Biochemist: The target is the bacterial Mrr restriction system protein, possibly a single domain of it: MDKKASTTNGSPSDPESDDSPEEASTWRENLHHILTEKIGPEAFERLTQRMLRELGFIQVEVTGRTGDGGIDGKGIARISGLISFHIVFQCKRYKGSVGVPEIRDFRGASVGRADRGMFITTGSFTKAAIEEAKRDGATPIELIDGEELADKLKELSLGIKTESVEKVTVEPEWFLNL

The starting design is a 70-residue minibinder: SEREAIMKRLRFLFNLVVRLAFRVGDDDLSGVFLFRDDDGNVHEIPRSQNREAYEAARREMEALARELSQ

What does the site look like?

Structural biologist: The target's strands present hydrophobic residues, including Ile79, Ile83, Phe85 and Met118, along with Arg116 and Glu142. Loops and helices complete the site, the helices adding Leu52, Glu148 and Lys152, among others. Every structure and outcome here is computed, not measured.

Biochemist: Predict which way the binder mutation Leu10Gly shifts affinity for the target.

Structural biologist: Downward; affinity likely drops. Neither this variant nor the starting design can be placed reliably on the target, so contacts cannot explain it. Glycine removes a hydrophobic side chain and may loosen the binder's first helix.

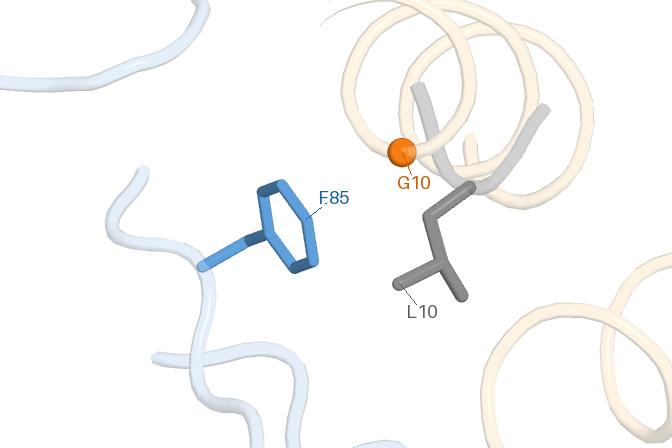
Leu10Gly beside target Phe85, with the old side chain in gray, the new one in orange and target residues in blue. In every panel, a dashed line is a polar contact in that particular model; some don't hold up in repeat predictions, and the text doesn't count them.

Biochemist: Tell me whether Arg11Pro with Ala65Gly affects binding.

Structural biologist: It seems to: predicted binding weakens. The binding geometry is uncertain, but proline in the first helix and glycine in the second could each destabilize the binder.

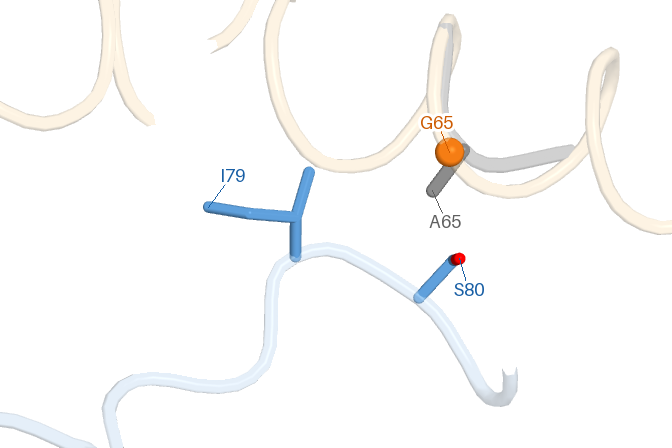
Ala65Gly near target Ile79 and Ser80, with the old binder laid onto the new pose.

Biochemist: Can I order Glu62Val without worrying about losing binding?

Structural biologist: Yes, binding is expected to hold steady. This swaps an acid in the second helix for a branched hydrophobic side chain, with no dependable contacts to interpret. Without a gain, it is not kept.

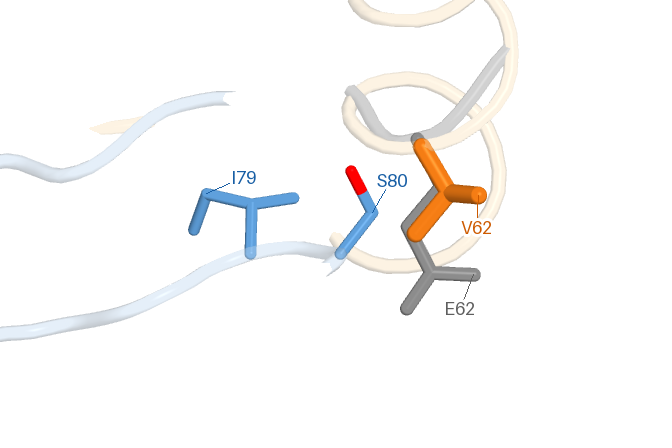
Glu62Val with target Ile79 and Ser80.

Biochemist: Does Gly25Asn with Ala65Asn leave binding better or worse than in the best design so far?

Structural biologist: Worse, by prediction, and the placement remains unresolved. The binder's loop may need glycine's flexibility at position 25, or its second helix may prefer alanine, a better helix former than asparagine or glycine, at 65.

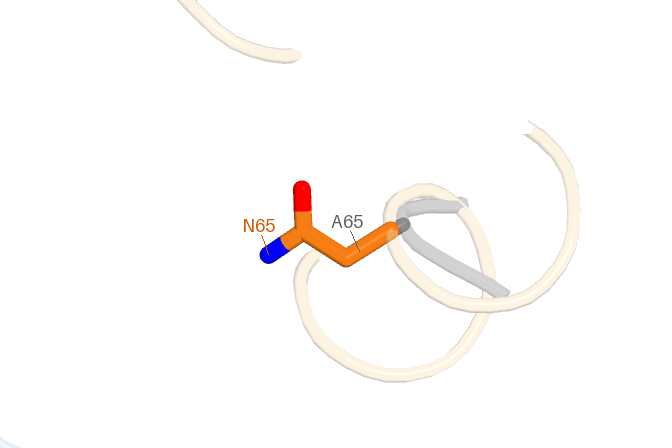
Ala65Asn, with the old binder laid onto the new pose and no target residue close enough to draw.

Biochemist: Does the Glu62His variant enhance binding?

Structural biologist: No, predicted binding is essentially unaltered, so the glutamate stays. There are no trustworthy contacts, but with glutamate, valine and histidine faring alike, binder position 62 seems to matter little in this background.

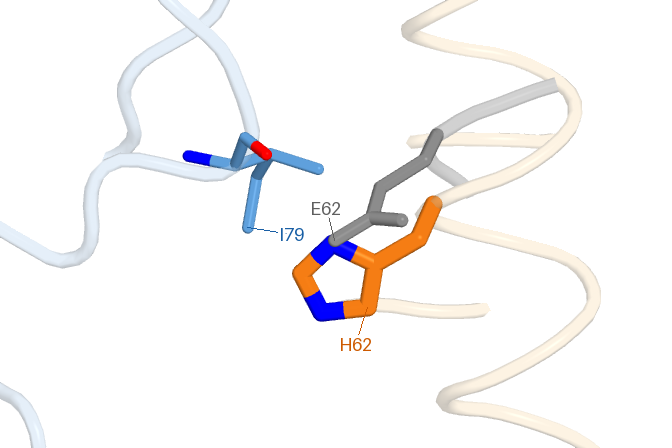
Glu62His with target Ile79.

Biochemist: Does Asn15Glu with Ser69Phe strengthen binding?

Structural biologist: No, modelled binding gets weaker. The first helix gains a negative charge, and the end of the second trades a small hydroxyl for an aromatic ring. With no settled geometry, I cannot assign the loss to either.

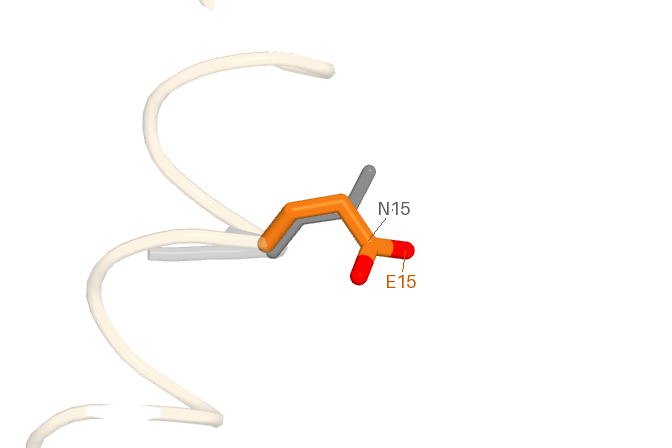
Asn15Glu, with the old binder superimposed on the new pose and no target residue near enough to show.

Biochemist: Predict the direction in which Arg11Met with Arg23Gln shifts affinity.

Structural biologist: Downward; affinity likely drops. The binder loses positive charges in its first helix and the following loop. That might reduce attraction to the site's acidic residues, though the complex is too uncertain to show it.

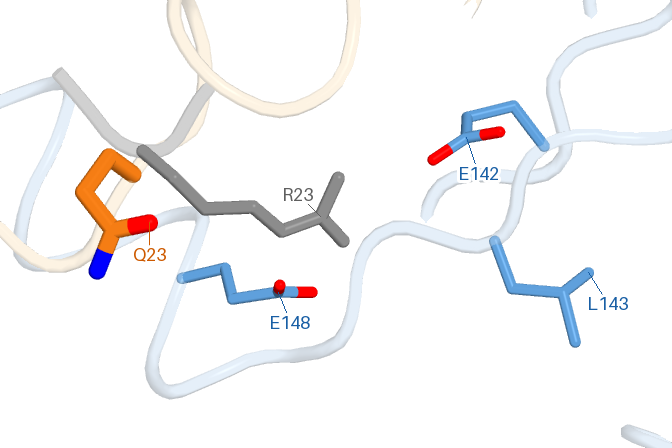
Arg23Gln with target Glu142, Leu143 and Glu148.

Biochemist: Tell me whether Leu10Met affects how the binder binds.

Structural biologist: It seems to: computed binding weakens. Methionine is hydrophobic but unbranched and flexible. Taken with the glycine result, this suggests that shape matters at this first-helix position, though no reliable contacts confirm it.

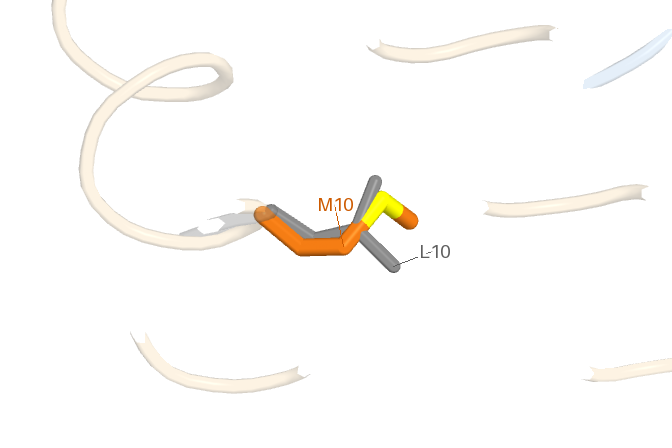
Leu10Met, with the old binder overlaid on the new pose and no target residue within drawing range.

Biochemist: Can I order Phe14Leu with Asn15Asp without risking binding?

Structural biologist: No, binding is predicted to drop. The first helix loses an aromatic ring and gains an acid next door. Either could be responsible, and the binder's position is still unclear.

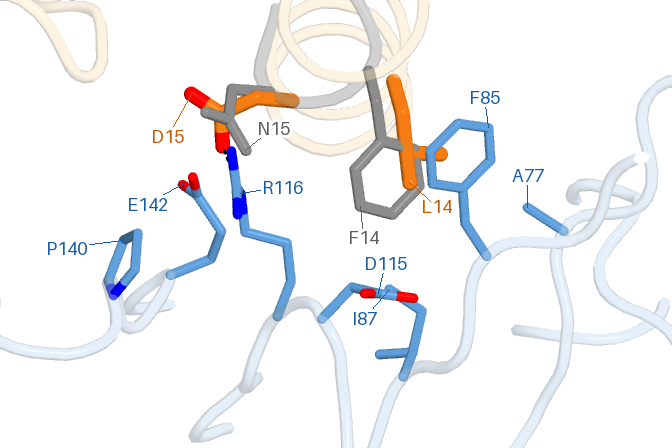
Phe14Leu and Asn15Asp with target residues including Phe85, Ile87, Asp115 and Arg116.

Biochemist: Is Phe14Ser with Asp27Glu better or worse than the best design so far?

Structural biologist: Worse in the prediction, so the starting design stays. Serine strips hydrophobic bulk from the first helix, while glutamate lengthens an acidic loop residue. Both trials replacing binder Phe14 lose ground, hinting that its ring matters, but each includes another mutation and lacks a credible pose.

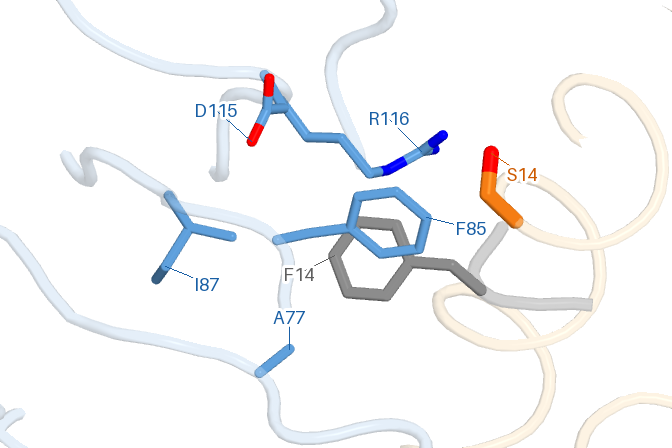
Phe14Ser with target Ala77, Phe85, Ile87, Asp115 and Arg116.

Biochemist: Does the variant with Arg19Ala and Ser69Glu enhance binding?

Structural biologist: Yes, it greatly enhances predicted binding, and both mutations carry forward. The binder now takes a defined position. Its Glu69, ending the second helix, hydrogen bonds to target Ser80 and the backbone of Gly81 and Leu82, and rests against Ser80 and Leu82. A carboxylate reaches farther than serine and suits a loop offering hydrogen bond donors.

Binder Ala19, in the first helix, only grazes target Glu142, so removing arginine may relieve crowding. The trial does not separate the two effects.

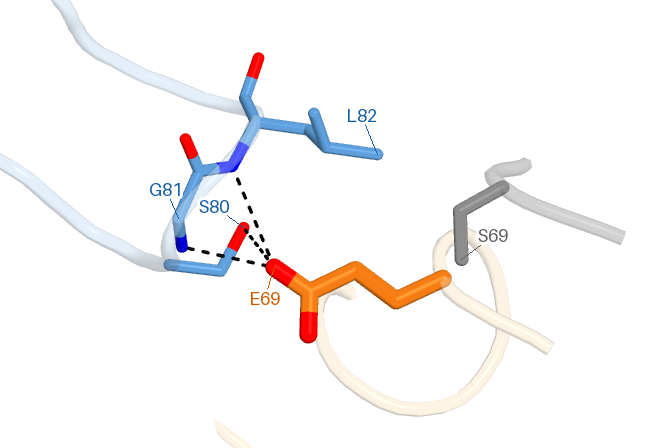
Ser69Glu with target Ser80, Gly81 and Leu82.

Biochemist: Does Leu10Ile with Asn50Arg strengthen binding?

Structural biologist: Yes, modelled binding strengthens, and both are kept. Binder Ile10 lies against target Ile83 and Phe85, as leucine does, keeping a branched hydrophobic side chain on a nonpolar patch. Position 50, in the binder's second helix, has no persistent target contact before or after.

Elsewhere, binder Arg23 gains packing against target Glu148, while binder Phe14 and Glu69 lose their packing against target Ile87 and Ser80, respectively. These shifts do not clearly explain the gain or single out either mutation.

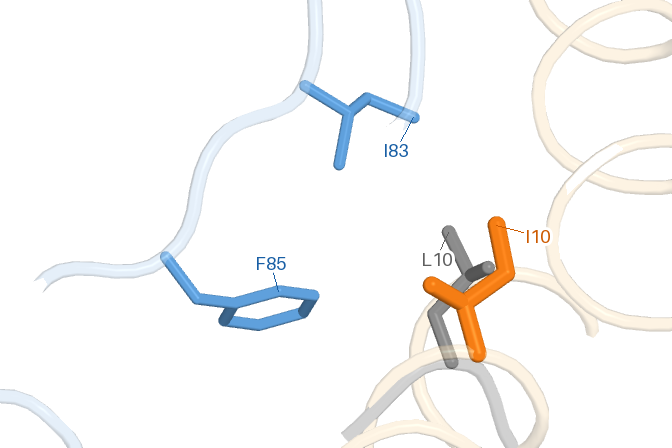
Leu10Ile with target Ile83 and Phe85.

Biochemist: Predict which way Ala19Arg with Arg23Val moves affinity.

Structural biologist: Sharply downward; affinity likely drops a long way. From its loop, binder Arg23 forms salt bridges with target Glu142 and Glu148 and hydrogen bonds to the backbone of Leu143. Valine there makes no lasting contact.

The restored binder Arg19 pairs with the same two glutamates, yet does not rescue the design, suggesting that where the charge comes from matters. Binder Ile10 also loses target Ile83, while binder Arg50 pairs with target Glu155 but nears the like-charged Lys152. Either mutation could contribute, and neither is kept.

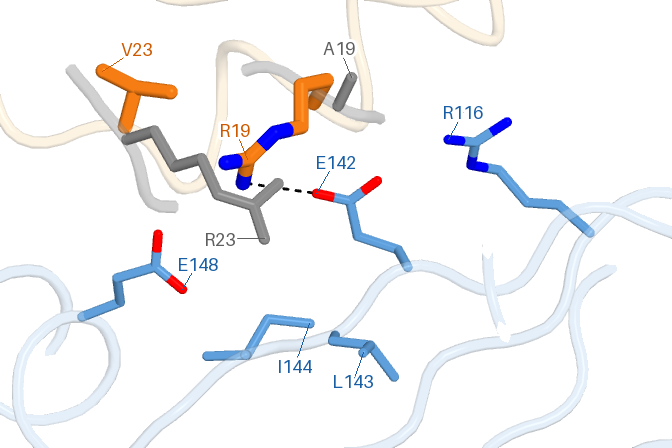
Arg23Val and Ala19Arg with target Arg116, Glu142, Leu143, Ile144 and Glu148.

Biochemist: Tell me whether Asn15Phe with His43Tyr affects binding.

Structural biologist: It seems to: predicted binding weakens. Binder Asn15, in the first helix, hydrogen bonds to target Arg116. Phenylalanine touches target Phe85, Asp115 and Arg116, but its ring cannot make that bond. Position 43, in the binder's second strand, has no stable target contact either way.

Binder Arg11 and Phe14 gain contacts, but binder Val18 loses target Arg116 and Glu142, and binder Arg51 loses its salt bridge to target Glu155. A neutral amide may suit position 15 better than a ring or an acid, though no trial changes it alone.

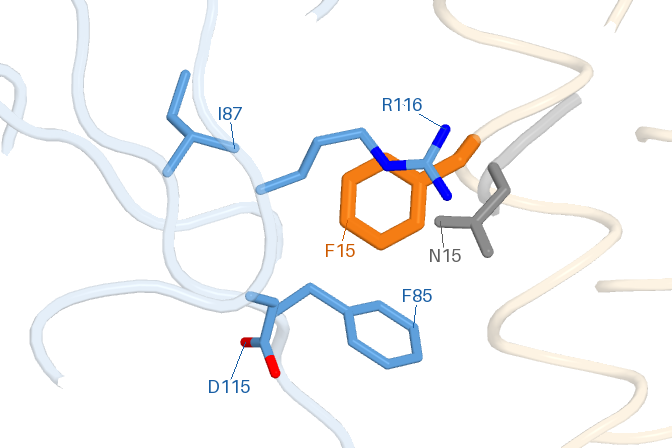
Asn15Phe with target Phe85, Ile87, Asp115 and Arg116.

Biochemist: Can I order Val18Trp with Met61Leu without worrying about losing binding?

Structural biologist: No, binding is expected to fall steeply. Beforehand, Val18 in the binder's first helix sits against target Arg116 and Glu142, and Met61 in its second helix meets target Ile79. Afterward, the binder has no reliable placement. Tryptophan may be too bulky, or leucine may lack methionine's reach.

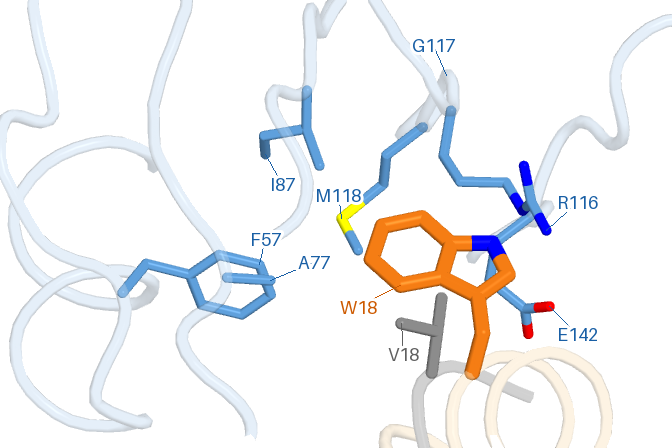
Val18Trp with target residues including Phe57, Ile87, Arg116, Met118 and Glu142.

Biochemist: Tell me whether Val18Phe leaves binding better or worse than in the best design so far.

Structural biologist: Better, by prediction, and it carries forward. Binder Phe18 retains target Arg116 and Glu142 and also reaches Phe57, Ile87, Gly117 and Met118. Binder Phe22 gains contact with target Leu52 too. This mutation comes alone, so it earns the credit. The ring probably fills a largely hydrophobic recess that valine underfills and tryptophan may overfill.

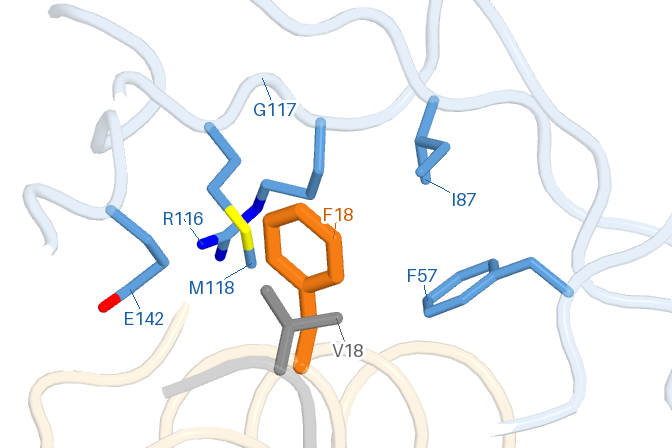
Val18Phe with target Phe57, Ile87, Arg116, Gly117, Met118 and Glu142.

Biochemist: Does the Glu69Asp variant enhance binding?

Structural biologist: No, computed binding is about the same, so glutamate stays. The shorter acid still hydrogen bonds to target Ser80 and the Gly81 backbone, and still touches Leu82, but loses the bond to the Leu82 backbone. Elsewhere, binder Asp38 gains a salt bridge with target Arg116. The target loop seems to accept a carboxylate at either length.

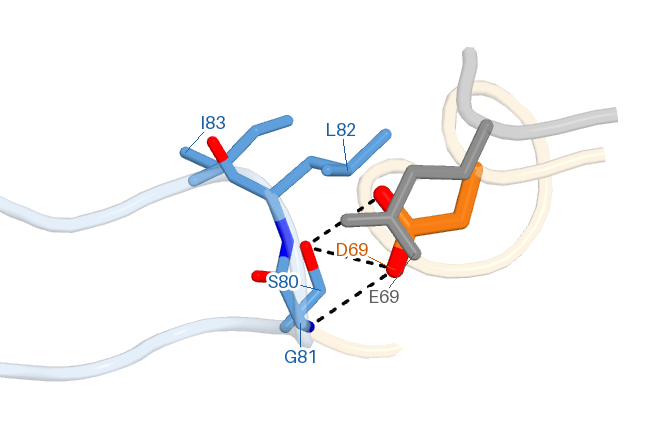
Glu69Asp with target Ser80, Gly81, Leu82 and Ile83.

Biochemist: Which design ranks best overall?

Structural biologist: The one carrying Leu10Ile, Val18Phe, Arg19Ala, Asn50Arg and Ser69Glu. Its predicted binding is far better than the starting design's, and its interface is modelled with confidence. Its sequence is: SEREAIMKRIRFLFNLVFALAFRVGDDDLSGVFLFRDDDGNVHEIPRSQRREAYEAARREMEALARELEQ

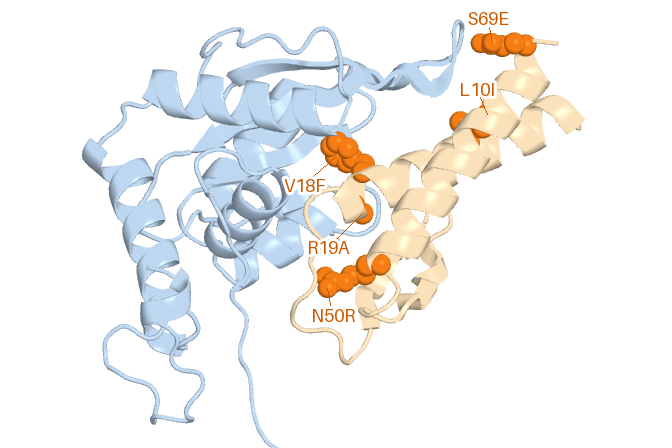
The whole final complex, with the target in pale blue, the binder in pale orange and side chains that differ from the start as orange spheres.

Biochemist: So what does this target want from a binder?

Structural biologist: The predictions favor a hydrophobic face on the binder's first helix: branched Ile10, alongside Met7, against target Ile83 and Phe85; Phe14 against target Ala77, Phe85 and Arg116; and Phe18 reaching target Phe57, Ile87 and Met118. Binder Phe22 extends that face to target Met51, Leu52 and Leu55. From the second helix, binder Met61 and Ala65 cover target Ile79.

Around this core, they favor an acid at binder position 69 for the target's Ser80 to Leu82 stretch, a neutral amide at 15 for target Arg116, and arginine at 23 for target Glu142 and Glu148, with a small residue at 19. Several of these preferences rest on paired mutations or on contacts alone.

They disfavor proline or glycine within the binder's helices and methionine at 10. With less certainty about individual causes, they also argue against tryptophan at 18, arginine at 19, and giving up the ring at 14 or the positive charge at 23.